# Fitting a minibinder to a bdelloid carbohydrate sulfotransferase

The site on this carbohydrate sulfotransferase from Bdelloidea posed a mixed chemical problem. Aromatic and aliphatic side chains lay beside charged groups and exposed backbone, so a binder had to cover greasy surface without depriving polar atoms of partners. Every structure and binding outcome described here was computed, and none was measured.

The target sequence was: MFVRHPFERLASAYKERIATLEKDRIQPEPYYDDIRKFICQRYTHPNWVRSLLKKVHPCENFIPPFKHFVEFILTNTETSFGIARMDGHWQPYTVVCQVCKFKYNFIGKYETFNHDFNSLLKRLNVSDWNNEKRRGASGHNTWDYQQLFSSLPDNLICRLKRLYNDDFQLFNYRIEDYVNRTTLTC

The starting 70-residue minibinder was: MSDYNVLNNLDPDPDEIKPGFILFRLHFWDFDDEEFAEKMVNVVLSALRKKYGLDFEKVKDGDFYVIRRV

Predicted complex (target, then binder):
Amino acid sequence: MFVRHPFERLASAYKERIATLEKDRIQPEPYYDDIRKFICQRYTHPNWVRSLLKKVHPCENFIPPFKHFVEFILTNTETSFGIARMDGHWQPYTVVCQVCKFKYNFIGKYETFNHDFNSLLKRLNVSDWNNEKRRGASGHNTWDYQQLFSSLPDNLICRLKRLYNDDFQLFNYRIEDYVNRTTLTC
Amino acid sequence: MSDYNVLNNLDPDPDEIKPGFILFRLHFWDFDDEEFAEKMVNVVLSALRKKYGLDFEKVKDGDFYVIRRV
Repeated sequence: MFVRHPFERLASAYKERIATLEKDRIQPEPYYDDIRKFICQRYTHPNWVRSLLKKVHPCENFIPPFKHFVEFILTNTETSFGIARMDGHWQPYTVVCQVCKFKYNFIGKYETFNHDFNSLLKRLNVSDWNNEKRRGASGHNTWDYQQLFSSLPDNLICRLKRLYNDDFQLFNYRIEDYVNRTTLTC
Repeated sequence: MSDYNVLNNLDPDPDEIKPGFILFRLHFWDFDDEEFAEKMVNVVLSALRKKYGLDFEKVKDGDFYVIRRV
């Protein structure tokens, strides 16, 4: 099993699925385009009505701020039913991978992928792996993602911490890797 | 009840590897490059076939690549 820092994963999902307009995609993603518009309609233009002078919805090409995306994903997270219905891009790993039901004897980290995958291959006696480096998460600037979380009020950071609490504990991740707040009150 | 470890059991006893037994499960969504994730799973598949001399298949099940005994 391979895992990633919960806040890095959340920031990546926002950038790729929500903060990208349909017109800018190589392949259509109408499901996430609809979510983007819904977030805009709910948090930016809740009272907009079509008129003779304003026929095009202002959310058609609007990118919601990260704060509104976080408020959206935290809807219905007070119940296990609501968490179980979350999109797989931001649902906690402990729910997606059913880690409470299965014992894992190998867990690799996305952040140390090349080391951990070579350890996996060594366990399997693989000697012919073409040593290709993964370019995914290692190819982006962590500081850009940290800046997204710096824009959030403490109450939203606390709710995200609660949502991903099992991921932080089971996989030995720290909230301090993405949030530098000396007086976070949860 | 011992069968609940199938998703992470890379060294099962050969007698536990029945048809439908899952040896490997990867959530490929966390890879920005799905083609790289699939290459990775193919290497593991080849290694497991060589190690056990059994028929295994790679299956795409929702957001996962799964390797199971045929």

Each mutant was made from, and compared with, the best design up to that point, called the baseline.

## 1. F24K + W29L

The substitutions F24K + W29L were predicted to be harmful. In the baseline, the binder's strand residue Phe24 grazed target Leu120, and its loop residue Trp29 rested against target His89. The mutant could not be placed reliably on the target, so its contacts offered no explanation. A charge near Leu120 may have been costly, but the effects of the two substitutions could not be separated. The starting design was retained.

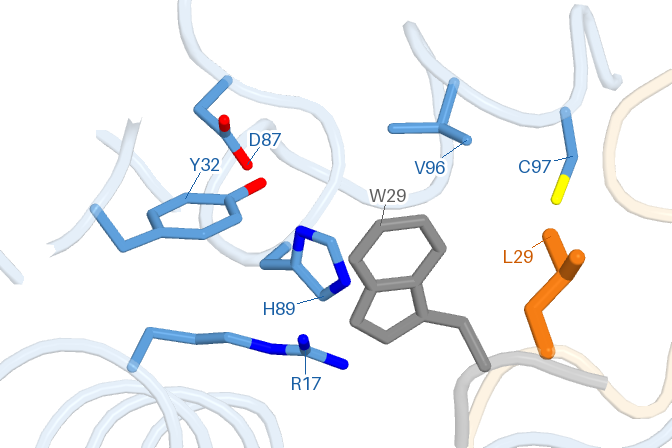
The W29L site near target His89, Val96 and Cys97, with the old side chain in gray, the new one in orange and target residues in blue. Here and below, any dashes link polar atoms that lie close in one sampled model; the text goes by what most predictions agree on, which may be fewer bonds.

## 2. A47E

Predicted binding was weaker with A47E. Ala47, in the binder's helix, had sat against target Leu124, and the glutamate mutant had no dependable bound structure. A larger, charged side chain plausibly fitted poorly where a methyl group had met hydrocarbon. Alanine stayed.

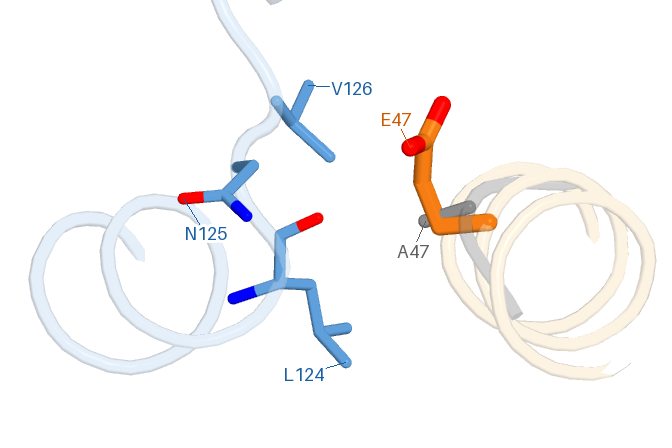
A47E beside target Leu124, Asn125 and Val126.

## 3. L10I + R25K

L10I + R25K left predicted binding essentially unchanged. In a binder loop, Ile10 preserved leucine's contacts with target Phe106 and Leu120, reached Arg123, and made a backbone hydrogen bond to Asn105. On the binder's second strand, Lys25 lost arginine's hydrogen bond to the backbone of target Cys97 and only brushed Met1. Gain and loss may have cancelled, and neither substitution was kept.

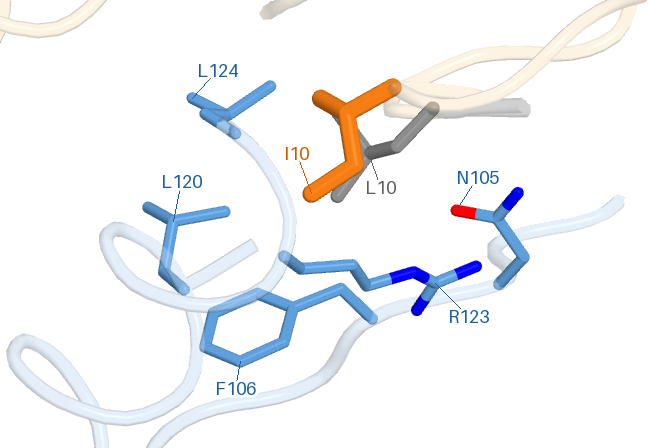
L10I among target Asn105, Phe106, Leu120 and Arg123.

## 4. L7I + D30T

The pair L7I + D30T was predicted to be helpful. The binder's loop residue Asp30 had formed a salt bridge with target Arg9 and a hydrogen bond with Tyr93. Threonine gave up the salt bridge but still bonded to Tyr93, added a hydrogen bond to the backbone of Phe2, and nestled against Phe2 and Val3. Its combination of hydroxyl and methyl groups seemed suited to this partly polar spot.

On the binder's first strand, Ile7 lost leucine's contact with target Phe102 and scarcely reached Lys103. Elsewhere, binder Phe24 settled against target Leu120, and binder Phe31 against target Tyr110. Neither substitution could be credited alone, and both entered the baseline.

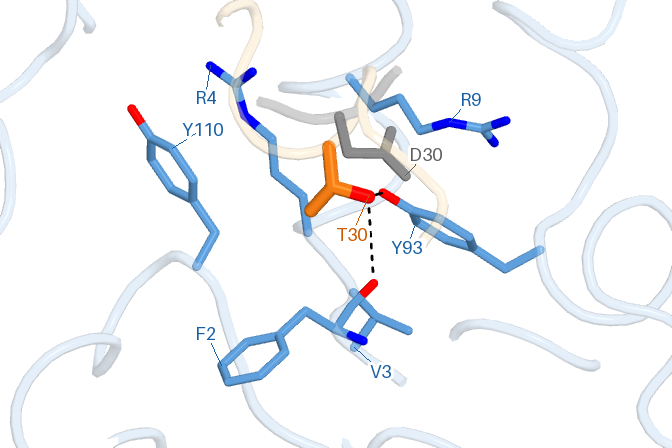
D30T with target Phe2, Val3, Arg9 and Tyr93.

## 5. I7V + V43F

I7V + V43F was predicted to be harmless but brought no advantage. Binder Val7 lay more firmly against target Lys103 than isoleucine had. In the binder's helix, Phe43 extended valine's contact with target Trp129 to Leu121, Val126 and Asp128. The site apparently had room for a ring, yet broader contact did not improve the prediction, and the baseline stood.

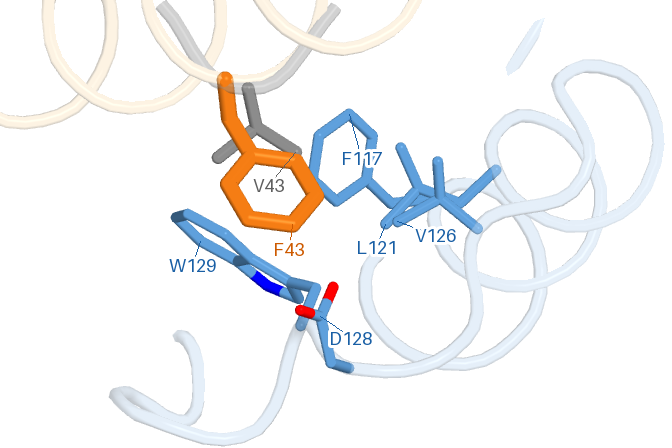
V43F near target Leu121, Val126, Asp128 and Trp129.

## 6. F31Y + K51R

With F31Y + K51R, predicted binding became weaker. The binder's loop residue Tyr31 met the same target rings as phenylalanine had: Phe2, Tyr110 and Phe113. In the helix, binder Arg51 hydrogen-bonded to the backbone of target Arg123, a residue that lysine had only skimmed. Binder Phe24 lost its hold on target Leu120, although new contacts appeared elsewhere. These changes did not clearly explain the decline; one possible cost was an unpartnered hydroxyl among aromatic rings. The mutant was discarded.

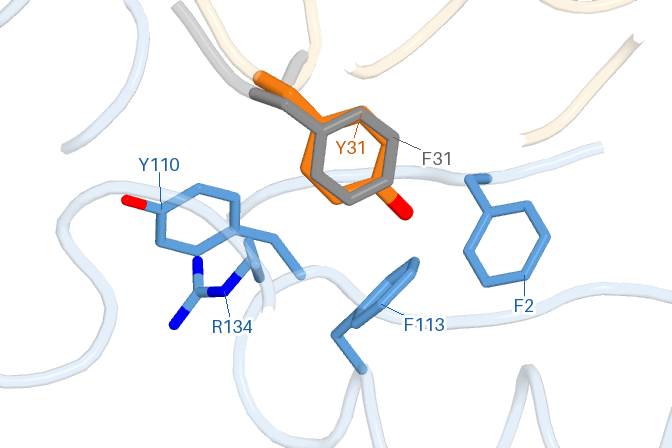
F31Y with target Phe2, Tyr110 and Phe113.

## 7. L26I + F64L

L26I + F64L made little difference to predicted binding. Both binder strand positions loosened their grip, Ile26 on target Phe2 and Leu64 on target Val96 and Cys97. New contacts may have compensated, including binder Ile22 with target Phe102 and binder His27 with target Gly88 and Tyr93. The baseline was unchanged.

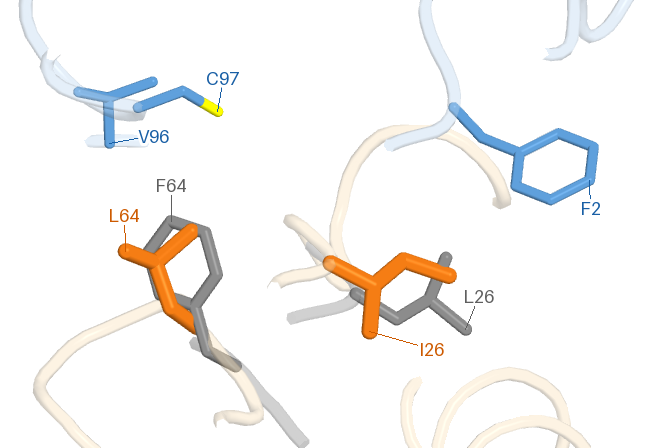
F64L and L26I with target Phe2, Val96 and Cys97.

## 8. W29L

On its own, W29L gave stronger predicted binding. Binder Trp29 had both touched and hydrogen-bonded to target His89. Leucine could not make that bond, but it fitted against Gly88 as well as His89, suggesting that a smaller nonpolar group suited this target loop. Binder His27 gained a hydrogen bond to the Gly88 backbone, while binder Thr30 lost its hold on target Phe2.

W29L was carried forward. The result cast suspicion on F24K in the first mutant, though the baseline had changed in between.

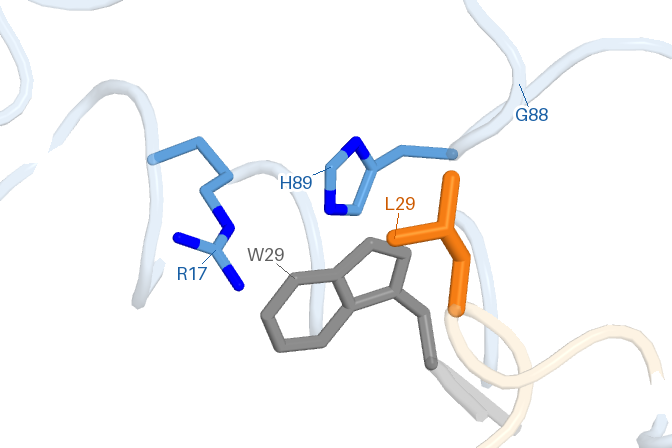
W29L beside target Arg17, Gly88 and His89.

## 9. L26E + H27F

Predicted binding strengthened with L26E + H27F, neighbors on the binder's second strand. Glu26 maintained leucine's contact with target Phe2, reached Met1 and added a hydrogen bond to the Phe2 backbone. Glutamate can lay its methylene groups against nonpolar surface while its carboxylate accepts a hydrogen bond.

Binder Phe27 surrendered histidine's bond to target Gly88 but spread from Val96 onto Tyr93 and Cys97, a patch that plausibly favored a hydrophobic ring. Binder Thr30 also recovered its interactions with target Phe2. The gain belonged to the pair, and both joined the baseline.

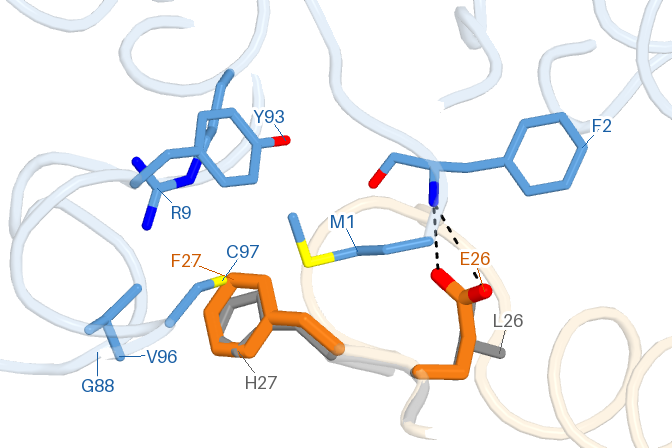
H27F and L26E with target Met1, Phe2, Tyr93, Val96 and Cys97.

## 10. Y4L

Y4L was predicted to be harmless. Tyr4, in a loop near the binder's amino terminus, had leaned on target Cys100, whereas leucine found no consistent partner. That contact therefore seemed dispensable, but with nothing gained overall, tyrosine remained.

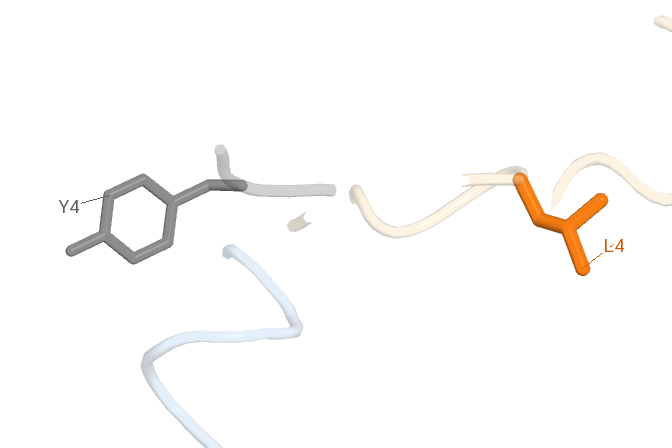
Y4L, with the old binder laid onto the new pose and no target residue near enough to be drawn.

## 11. F36L + D63E

The combination F36L + D63E was predicted to be harmful. Phe36 in the binder's helix had contacted target Phe113 and Ala137, but leucine made no lasting contact. Binder loop residue Glu63, like aspartate before it, only skirted the target near Gly88. In addition, binder Asp32 came close to the similarly charged target Glu16, and binder Lys51 left target Leu124. Loss of the ring was a likely cause, though it was not tested alone. Both substitutions were dropped.

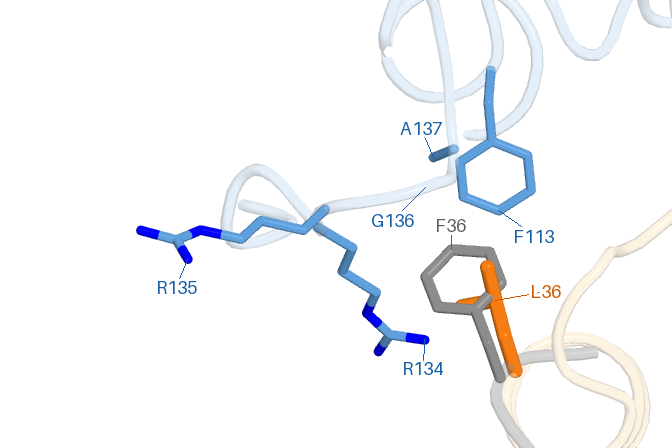
F36L near target Phe113, Arg134 and Ala137.

## 12. V6E

Predicted binding held about level with V6E. Val6, on the binder's first strand, had lain against target Lys103. Glutamate made only glancing contact and formed no salt bridge, showing that nearby opposite charges need not pair. Valine was retained.

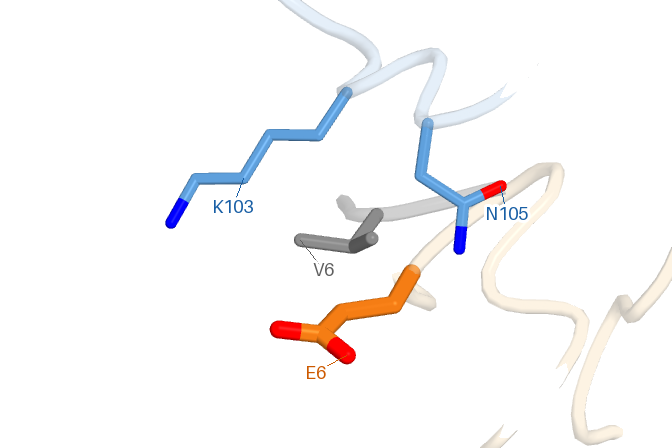
V6E beside target Lys103 and Asn105.

## 13. Y4L + V43I

Y4L + V43I was neutral for predicted binding. Binder Leu4 again lost tyrosine's contact with target Cys100. Binder Ile43 kept valine's contacts with target Phe117 and Leu121 and added Trp129. As with phenylalanine earlier, extra hydrophobic bulk here appeared tolerated but unrewarded, and the baseline stayed in place.

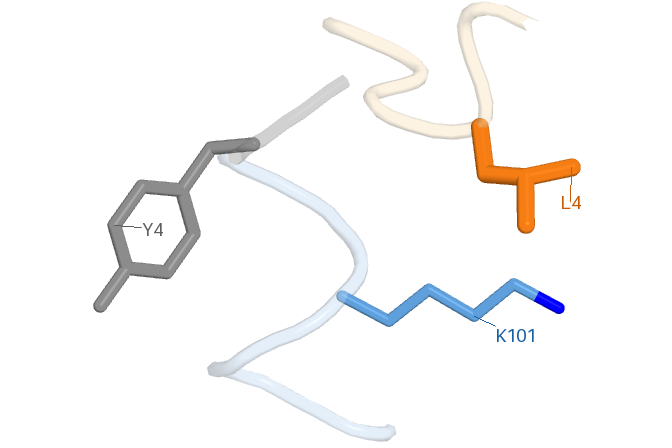
Y4L near target Lys101, with the old binder laid onto the new pose.

## 14. F24Y

F24Y was predicted to be harmless, with no clear benefit. Binder Tyr24 covered target Leu120 as phenylalanine had, and its hydroxyl found no target partner. The shared ring probably supplied what this position needed. The substitution was not adopted.

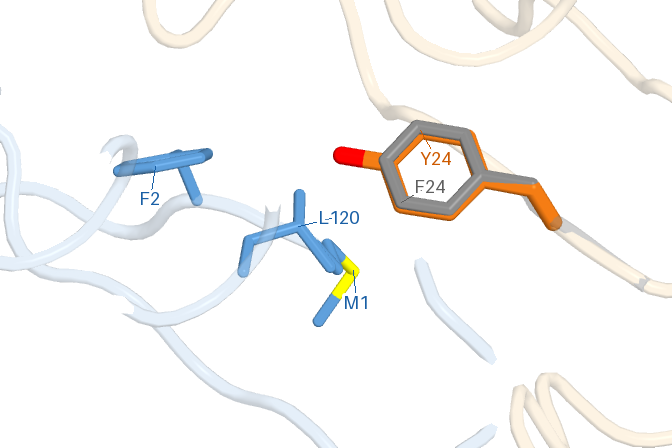
F24Y with target Met1, Phe2 and Leu120.

## 15. I7Y + D32H

I7Y + D32H weakened predicted binding. By this stage, binder Ile7 lay against target Phe102 and Tyr104, and its backbone paired with those of Lys103 and Asn105. Tyrosine lost these interactions, retaining only a slight touch on Lys103.

The binder's loop residue Asp32 had formed a salt bridge with target Arg4 and hydrogen bonds with Ser12, Tyr110 and His140. Histidine kept only Ser12 from that network and gained a bond to Glu16. Either disruption could have accounted for the decline, and the mutant was set aside.

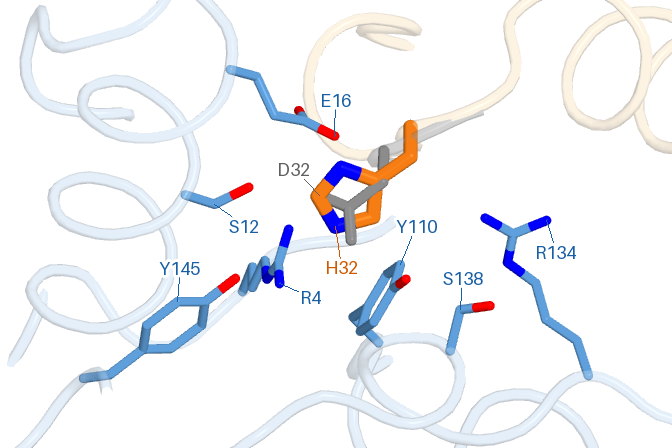
D32H among target Arg4, Ser12, Glu16 and Tyr110.

## The final design

The best design was the ninth mutant, carrying L7I + L26E + H27F + W29L + D30T. Its predicted binding was far stronger than that of the starting design, and its interface was modelled with confidence.

Its sequence was: MSDYNVINNLDPDPDEIKPGFILFREFFLTFDDEEFAEKMVNVVLSALRKKYGLDFEKVKDGDFYVIRRV

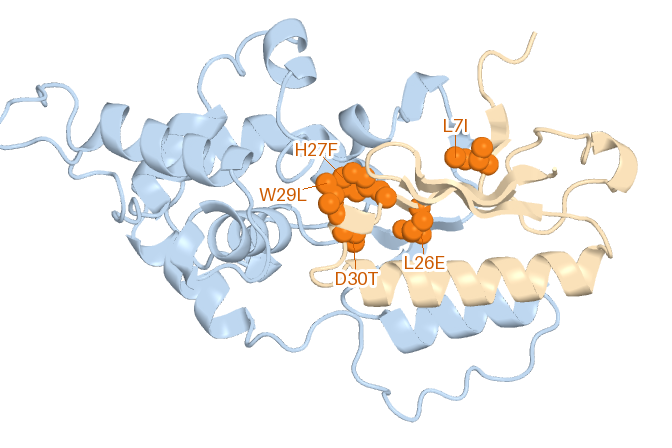
The final complex, with the target in pale blue, the binder in pale orange and side chains that differed from the start as orange spheres.

## What the predictions favored

The predictions favored a hydrophobic core, with binder Phe31, Phe36 and Met40 around target Phe113, Phe24 on target Leu120, and small Ala47 against target Leu124. A neighboring patch suited a hydrophobic ring at binder position 27, over target Tyr93, Val96 and Cys97, and leucine over tryptophan at position 29, beside target His89.

The favored polar groups had definite partners. Binder Glu26 and Thr30 bonded to the target's Phe2 backbone, and binder Asp32 paired with target Arg4. The binder's first strand, with a compact aliphatic residue at position 7, ran along the target backbone from Lys101 to Asn105. Binder positions 4, 6 and 43 were more permissive.

The clearest thing to avoid was glutamate at binder position 47. Lysine at 24, tyrosine at 7 or 31, histidine at 32 and leucine at 36 were also suspect, although each appeared only in a disfavored pair.